Q: The target is a nuclear transport factor 2 family protein from Hyphomicrobiales.

Target sequence: MMDFWKTEERLWREGAPAYEELMTGDCIMVFGPVGILERDRIAESIRAAPRWSSVEMSDQIVREHGGKVVILAYRARAEREGGGAYDACCTSTYIREGDVWRIAHHQQSPV

Starting antibody Fv, numbered sequentially along each chain: VH: EVQLQQSGAELVKPGASVKLSCTASGFTSTNSFMHWVKQRPEQGLEWIGRIYTGDGETKYDPKFQGKATITADTSSNTAYLQLSSLTSEDTAVYYCARRYTMEYWGQGTTLTVSS VL: DIVLTQSQKFMSTSVGDRVSVTCKASQNVGTNLAWYQQKPGQSPKALIYSASNRFSGVPDRFTGSGSGTDFTLTISNVQSEDLAEYFCQQYYSYPFTFGGGTKLEIK

The two are predicted to dock like this:
Amino acid sequence: MMDFWKTEERLWREGAPAYEELMTGDCIMVFGPVGILERDRIAESIRAAPRWSSVEMSDQIVREHGGKVVILAYRARAEREGGGAYDACCTSTYIREGDVWRIAHHQQSPV
Amino acid sequence: EVQLQQSGAELVKPGASVKLSCTASGFTSTNSFMHWVKQRPEQGLEWIGRIYTGDGETKYDPKFQGKATITADTSSNTAYLQLSSLTSEDTAVYYCARRYTMEYWGQGTTLTVSS
Amino acid sequence: DIVLTQSQKFMSTSVGDRVSVTCKASQNVGTNLAWYQQKPGQSPKALIYSASNRFSGVPDRFTGSGSGTDFTLTISNVQSEDLAEYFCQQYYSYPFTFGGGTKLEIK
């Protein structure tokens, strides 16, 4: 079973390479400043975004459905290498594709 | 299975225009970057530009502005490359590629510009 | 425009060898670099993205390394089917650009 919290941390800390590895072909994400993005716009947007040097996740909830879907909800506090902090409530949905888990949906609601 | 199917070879005269096509099938998402890439014999690959099929936004290499026009028809999952005012310098194989990182490639279309 | 230089146009090797193809960018591209393989008579095939990540289905004998301006594609345990031309490509900024290619011959 994949450690989904470590996978979430990779998406925050590693950025674009992790997104390219982990996204489904039809992944959808929602970010407050930019709105609703599909896979290729996600890849483009994350490449341009500042790297997060740290992320703390709290209030974590996990829901599993039928061994094929995992939904995460959590609060994130992230800090950039150049300074600045970011707080959001987040959701992520992972789906099983064969023997691997991939992220199909993510949403950040800034707080 | 995912596939990018390109239109057939073209033999055209200098000064004419041509429109090449690239049809995507089997992909779970219809919106994507579609790139066009030129390859001349014994020369490398040249990125012409790309379109995002979700909103039609294009980016071009400045060397191809005025030469190339990239469009897409979402109802047919097809991207197009139109080349105008053809010269012998336009004789090449043209590839389409899909995704931001150009993961999937079509089979190529040979264009020959000959008087 | 960001110029990618593959200084060796041709390389010759033998089955079982290890070979490295280099790519130098004219400016810092971070890890926004991909590698492609083009076998004779075929379209390019994607090998590596983000400098070191293999696309699905790419054998693990293909490894990418580097960041910034200096990048390497290493092919370990070279096989006869690795006869191809190899191109680097940056996607840090528009316009995207390719290196000039390195033709790998296998004796």
């Amino acid at each position: 079973m994949m450690d989904f919290w470590k996978t979430e941390e990779r998406l925050w800390r590693e950025g674009a390479p992790a997104y390219e590895e982990l996204m489904t072909g039809d992944c959808i994400m929602v970010f407050g400043p930019v709105g609703i993005l599909e896979r290729d716009r996600i890849a483009e947007s994350i490449r341009a975004a500042p790297r997060w040097s740290s992320v703390e996740m709290s209030d974590q909830i996990v829901r599993e459905h039928g061994g094929k879907v995992v939904i995460l909800a959590y609060r994130a506090r992230a800090e950039r290498e150049g300074g600045g902090a970011y707080d959001a409530c987040c959701t992520s949905t992972y789906i099983r594709e064969g023997d691997v888990w991939r992220i199909a949906h993510h949403q950040q609601s800034p707080v | 299975e995912v596939q990018l199917q390109q239109s057939g070879a073209e033999l055209v005269k200098p000064g004419a225009s041509v429109k090449l096509s690239c049809t995507a099938s089997g992909f779970t998402s219809t919106n994507s970057f579609m790139h066009w890439v030129k390859q001349r014999p014994e020369q490398g690959l040249e990125w012409i530009g790309r379109i995002y099929t979700g909103d039609g936004e294009t980016k071009y290499d400045p060397k191809f502005q005025g030469k190339a026009t990239i469009t897409a028809d979402t109802s047919s999952n097809t991207a197009y490359l139109q080349l105008s005012s053809l010269t012998s310098e336009d004789t090449a194989v043209y590839y389409c590629a899909r995704r931001y990182t150009m993961e999937y490639w079509g089979q190529g279309t040979t264009l020959t510009v000959s008087s | 425009d960001i110029v990618l230089t593959q200084s060796q146009k041709f390389m010759s090797t033998s089955v079982g060898d290890r070979v490295s193809v280099t790519c130098k960018a004219s400016q810092n591209v971070g890890t926004n670099l991909a590698w492609y393989q083009q076998k004779p008579g075929q379209s390019p095939k994607a090998l590596i993205y983000s400098a070191s990540n293999r696309f699905s289905g790419v054998p693990d004998r293909f490894t990418g390394s580097g960041s910034g301006t200096d990048f390497t594609l290493t092919i370990s345990n070279v096989q006869s089917e690795d006869l191809a031309e190899y191109f680097c490509q940056q996607y840090y900024s528009y316009p995207f650009t390719f290196g000039g290619g390195t033709k790998l011959e296998i004796k």

A: All structures and binding effects here are computed predictions; none was measured in a laboratory.

Q: Is predicted binding diminished in the variant with heavy threonine 101 to histidine and light tyrosine 49 to lysine?

A: Yes, greatly. In the parent sequence, the best design so far, heavy Thr101 in CDR-H3 only grazes target Glu20. Light Tyr49, a framework residue, packs against that glutamate and hydrogen-bonds to the backbone of target Glu21. The variant has no reliable pose, and this trial cannot separate the two mutations.

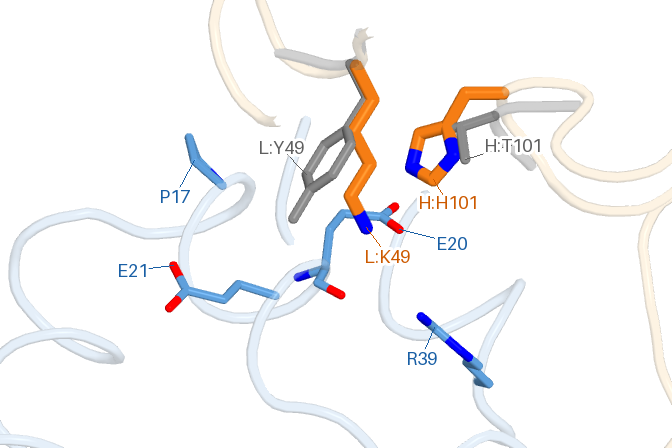
Light tyrosine 49 to lysine and heavy threonine 101 to histidine, overlaid on the parent pose near target Glu20 and Glu21, with old side chains gray, new ones orange and target residues blue. Throughout, dashed lines are the polar contacts of just the one model drawn; the discussion ignores those that don't recur across predictions.

Q: Quick sanity check on heavy serine 32 to phenylalanine: predicted gain, loss, or wash?

A: A large loss. Heavy Ser32 in CDR-H1 hydrogen-bonds to target Asp40. With phenylalanine, no convincing complex emerges, perhaps because the ring is too bulky for a spot so close to the target.

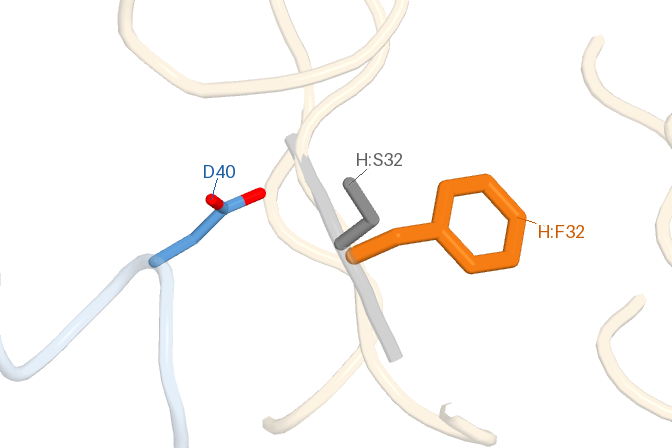
Heavy serine 32 to phenylalanine, overlaid on the parent pose beside target Asp40.

Q: Suppose light tyrosine 49 to lysine were introduced alone. What would happen to binding?

A: It would probably weaken sharply, so this mutation is damaging even without the histidine. Lysine might seem to suit target Glu20 and Glu21, but the binding mode becomes uncertain. A flexible, charged chain apparently cannot replace the ring's flat packing surface.

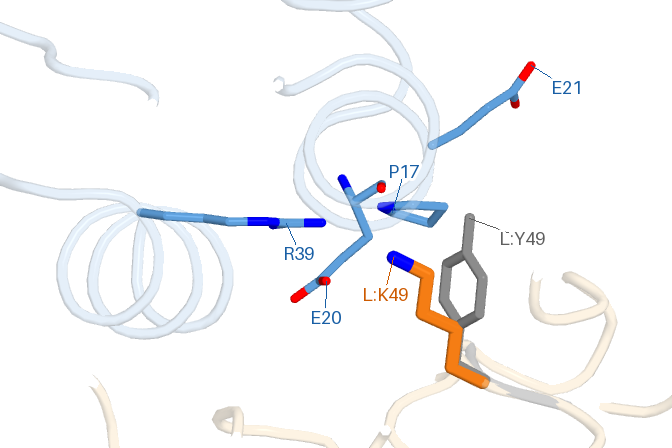
Light tyrosine 49 to lysine, overlaid on the parent pose near target Pro17, Glu20 and Glu21.

Q: Tell me what heavy phenylalanine 33 to alanine, with light tyrosine 49 to glutamate, does to predicted affinity.

A: Lowers it greatly, leaving no dependable pose. Heavy Phe33 in CDR-H1 packs against target Asp40, Arg41 and Glu44, a span alanine is too short to cover. Light Glu49 would put a negative charge beside two target glutamates. Either could explain the result.

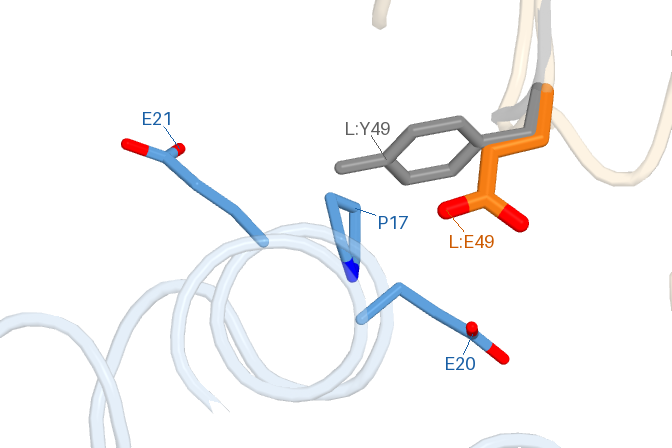
Light tyrosine 49 to glutamate, overlaid on the parent pose near target Glu20 and Glu21.

Q: State how heavy aspartate 55 to proline alters the modelled interaction.

A: The interaction is greatly diminished. Heavy Asp55 in CDR-H2 forms a salt bridge with target Arg41, whereas the variant cannot be placed with confidence. Proline removes the charge and restricts the backbone, so it may also distort the loop.

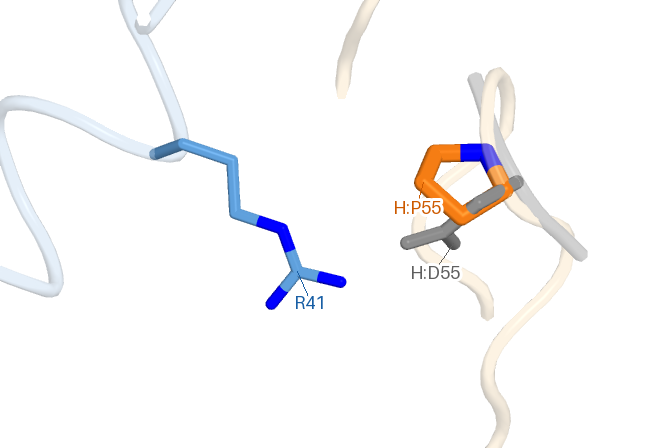
Heavy aspartate 55 to proline, overlaid on the parent pose beside target Arg41.

Q: Is predicted binding diminished by heavy tyrosine 52 to glutamine together with light tyrosine 91 to glutamine?

A: Yes, severely. Heavy Tyr52 in CDR-H2 lies against target Arg41, while light Tyr91 in CDR-L3 just brushes target Arg47. Aromatic rings make good partners for arginine's flat, charged end, and this variant gives up two. Its pose is unresolved, as is each mutation's share of the loss.

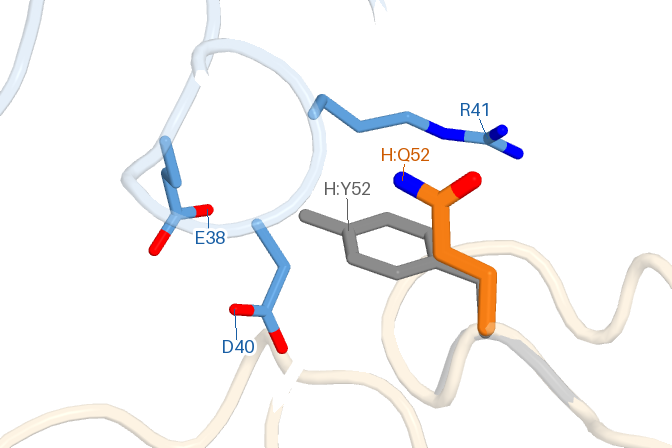
Heavy tyrosine 52 to glutamine, overlaid on the parent pose near target Glu38, Asp40 and Arg41.

Q: Heavy tyrosine 52 to asparagine on its own: gain, loss, or wash in the prediction?

A: A large loss, with no trustworthy pose. Changing this position alone is therefore enough. A small amide probably cannot supply the broad surface that tyrosine offers target Arg41.

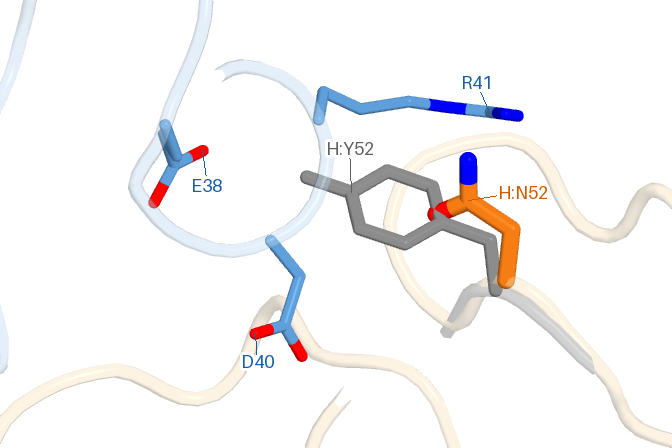
Heavy tyrosine 52 to asparagine, overlaid on the parent pose near target Glu38, Asp40 and Arg41.

Q: Suppose light serine 50 to tyrosine were introduced. How would binding respond?

A: It would likely improve. Light Ser50 in CDR-L2 packs only against target Pro17, while tyrosine also reaches target Ala16, and the ring plausibly suits this small nonpolar patch. Elsewhere, heavy Thr101 now packs against and hydrogen-bonds to target Glu20, although heavy Glu103 also comes near that like charge. This variant becomes the parent sequence.

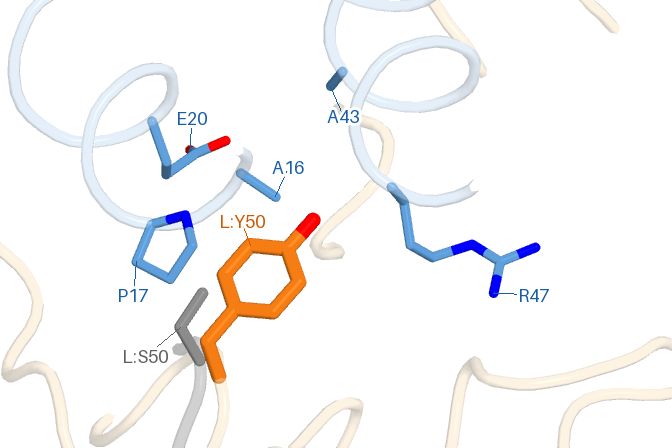
Light serine 50 to tyrosine, with target Ala16, Pro17, Glu20 and Arg47.

Q: Tell me what heavy serine 32 to alanine plus heavy tyrosine 100 to phenylalanine does to predicted affinity.

A: Raises it, and both mutations join the parent sequence. Heavy Ala32 loses the hydrogen bond to target Asp40 and keeps only a glancing contact. Heavy Phe100 in CDR-H3 loses tyrosine's hydrogen bond to target Arg47, but retains the backbone bond to target Asp40 and the packing against target Ala43, Glu44 and Arg47. The two hydroxyls are evidently dispensable, though the contacts do not explain the gain or show which mutation provides it.

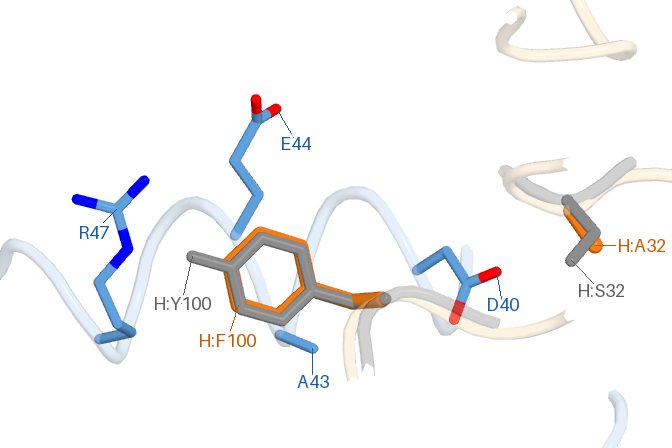
Heavy tyrosine 100 to phenylalanine and heavy serine 32 to alanine, with target Asp40, Ala43, Glu44 and Arg47.

Q: State how heavy tyrosine 52 to aspartate, with heavy phenylalanine 100 to isoleucine, alters the computed interaction.

A: It is sharply diminished, and no clear binding mode remains. Aspartate could in principle pair with target Arg41, but it sacrifices the ring that packs there. Branched isoleucine may fit the target helix around Ala43 less well than flat phenylalanine. The two effects cannot be disentangled.

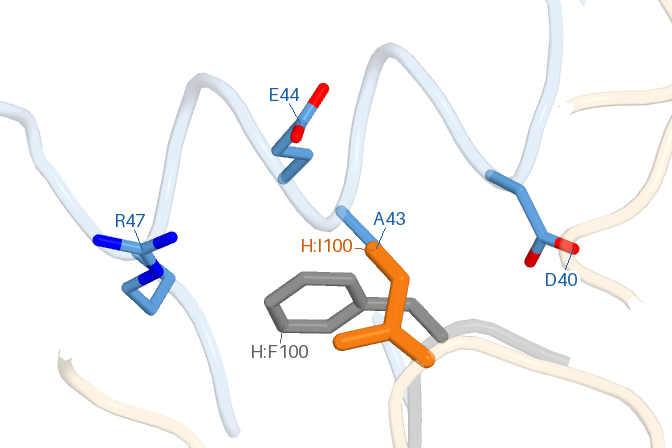
Heavy phenylalanine 100 to isoleucine, overlaid on the parent pose near target Ala43, Glu44 and Arg47.

Q: Is predicted binding diminished in the heavy arginine 99 to aspartate variant?

A: Yes, by a wide margin. Heavy Arg99 in CDR-H3 packs against target Arg39 despite their like charges, so a charge reversal looks attractive on paper. Yet the variant finds no credible pose. Arginine's length and shape may matter more than the repulsion, and acidic target residues are also nearby.

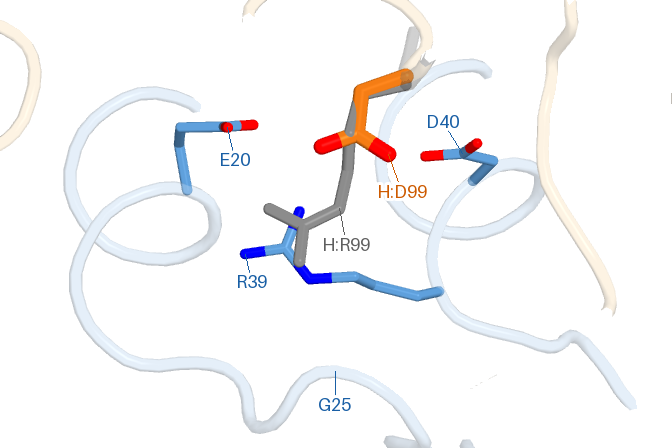
Heavy arginine 99 to aspartate, overlaid on the parent pose near target Glu20, Arg39 and Asp40.

Q: Quick check on heavy phenylalanine 33 to valine: predicted gain, loss, or wash?

A: A large loss. Heavy Val33 keeps the backbone hydrogen bond and the packing with target Asp40, but no longer packs against target Arg41 or Glu44. Heavy Glu57 also ends up near the like charge of target Glu44. Being hydrophobic seems insufficient here without the ring's reach.

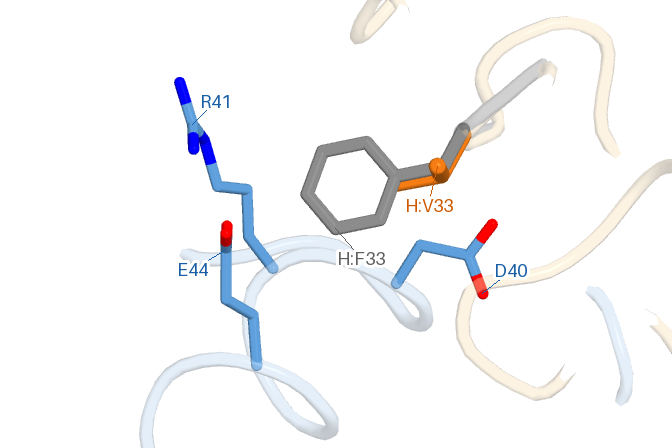
Heavy phenylalanine 33 to valine, with target Asp40, Arg41 and Glu44.

Q: Suppose heavy phenylalanine 100 to tyrosine and heavy threonine 101 to isoleucine were introduced. What would happen to binding?

A: It would probably weaken greatly, with the pose left in doubt. Tyrosine at heavy 100 is compatible with the earlier complexes, so suspicion falls on isoleucine, which cannot make threonine's hydrogen bond to target Glu20. That remains an inference, since the mutations come together.

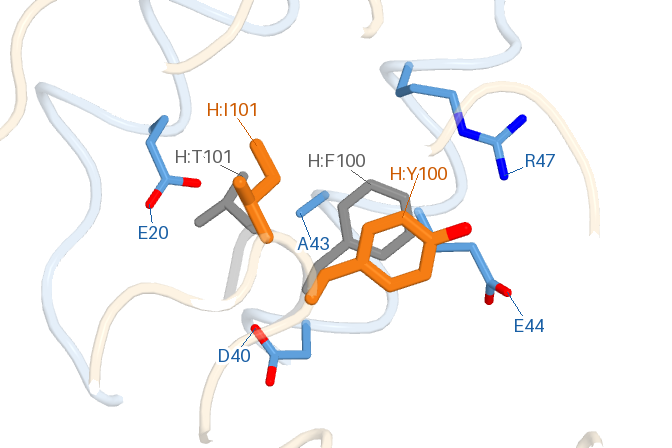
Heavy phenylalanine 100 to tyrosine and heavy threonine 101 to isoleucine, overlaid on the parent pose near target Glu20 and Arg47.

Q: Tell me what heavy arginine 50 to asparagine, with heavy aspartate 55 to tyrosine, does to expected affinity.

A: Lowers it steeply, and the complex is no longer well defined. These CDR-H2 residues each make a salt bridge, heavy Arg50 with target Glu44 and heavy Asp55 with target Arg41. Neutral replacements forfeit both, which probably outweighs any relief from removing heavy Arg50's charge near target Arg41.

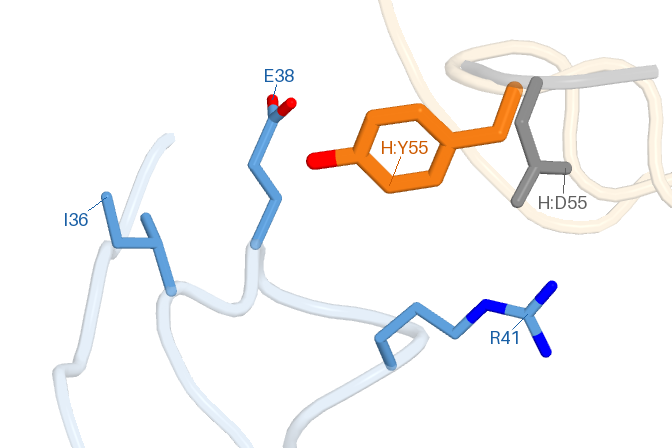
Heavy aspartate 55 to tyrosine, overlaid on the parent pose near target Ile36, Glu38 and Arg41.

Q: State how heavy glutamate 57 to aspartate alters the predicted interaction.

A: It is greatly diminished. Heavy Glu57 in CDR-H2 makes the other salt bridge to target Arg41. Aspartate keeps the charge but is one carbon shorter, and the variant lacks a reliable pose. Reach may be critical, although the contacts hardly account for so large an effect.

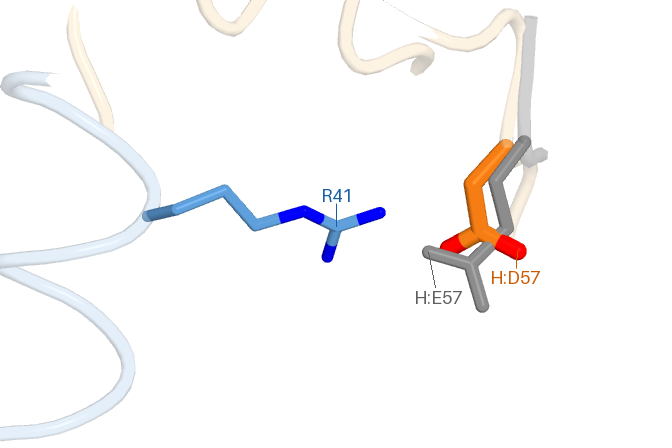
Heavy glutamate 57 to aspartate, overlaid on the parent pose beside target Arg41.

Q: Is predicted binding diminished by heavy arginine 99 to leucine with light phenylalanine 55 to serine?

A: Yes, drastically, with no firm placement on the target. Leucine removes the like charge beside target Arg39 but cannot copy arginine's long, polar shape. Light Phe55 in CDR-L2 scarcely meets target Glu20, though its ring might support neighbouring residues. Neither mutation can be singled out.

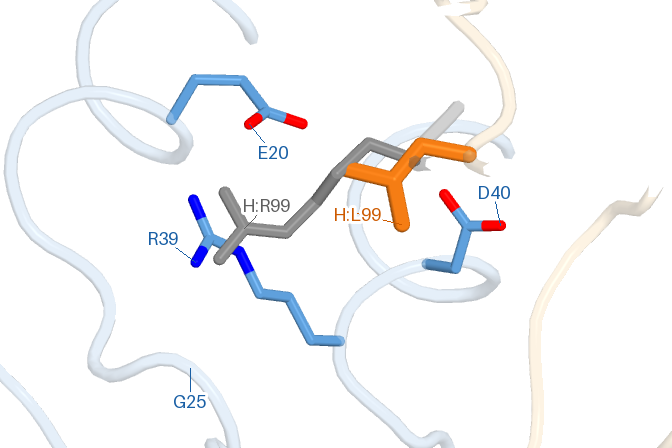
Heavy arginine 99 to leucine, with target Glu20, Arg39 and Asp40.

Q: Heavy tyrosine 52 to threonine plus light tyrosine 49 to phenylalanine: gain, loss, or wash in the prediction?

A: A large loss, without a convincing pose. Light Tyr49 packs against target Pro17 and Glu20 in the parent sequence, and phenylalanine could plausibly do likewise. Threonine removes the ring beside target Arg41, as every unfavorable replacement at heavy 52 does. It is the likelier cause, but a role for the light Tyr49 hydroxyl is not excluded.

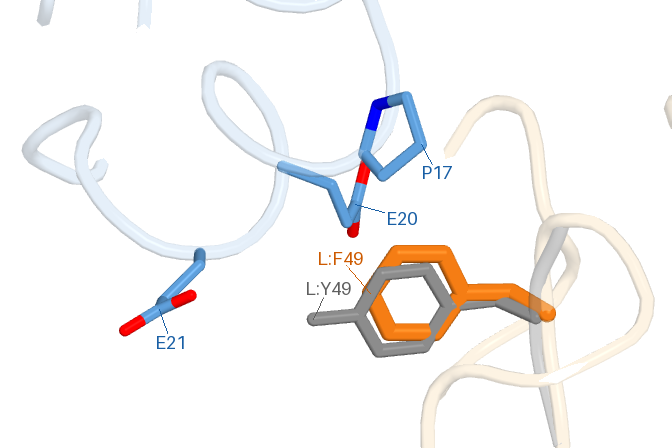
Light tyrosine 49 to phenylalanine, overlaid on the parent pose near target Pro17, Glu20 and Glu21.

Q: Which design is best overall?

A: The one carrying light serine 50 to tyrosine, heavy serine 32 to alanine and heavy tyrosine 100 to phenylalanine. It is predicted to bind better than the start, with a confidently modelled interface.

Its sequence: VH: EVQLQQSGAELVKPGASVKLSCTASGFTSTNAFMHWVKQRPEQGLEWIGRIYTGDGETKYDPKFQGKATITADTSSNTAYLQLSSLTSEDTAVYYCARRFTMEYWGQGTTLTVSS VL: DIVLTQSQKFMSTSVGDRVSVTCKASQNVGTNLAWYQQKPGQSPKALIYYASNRFSGVPDRFTGSGSGTDFTLTISNVQSEDLAEYFCQQYYSYPFTFGGGTKLEIK

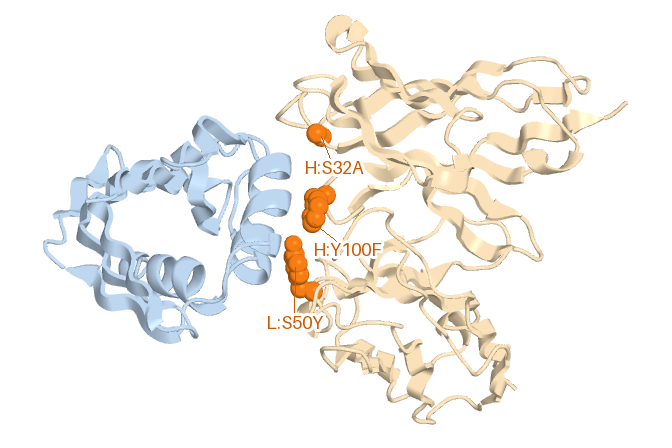
The whole final complex, with the target pale blue, the binder pale orange and side chains that differ from the start as orange spheres.

Q: What does this target want from a binder?

A: The predictions favor aromatic rings along the target helix from Asp40 to Arg47, at heavy 33, 52 and 100. Around them they favor matched charges: heavy Asp55 and the full length of heavy Glu57 for target Arg41, and heavy Arg50 for target Glu44. Heavy Arg99 is worth keeping despite facing target Arg39.

At the target patch from Ala16 to Glu21, they favor tyrosines at light 49 and 50, with heavy Thr101 hydrogen-bonding to target Glu20. Heavy 32 appears to need a small side chain, which need not be polar.

They disfavor bulk at heavy 32, shrinking the central rings, shortening or neutralizing the acidic partners of target Arg41, and trading an established packing contact for a charge that merely looks complementary.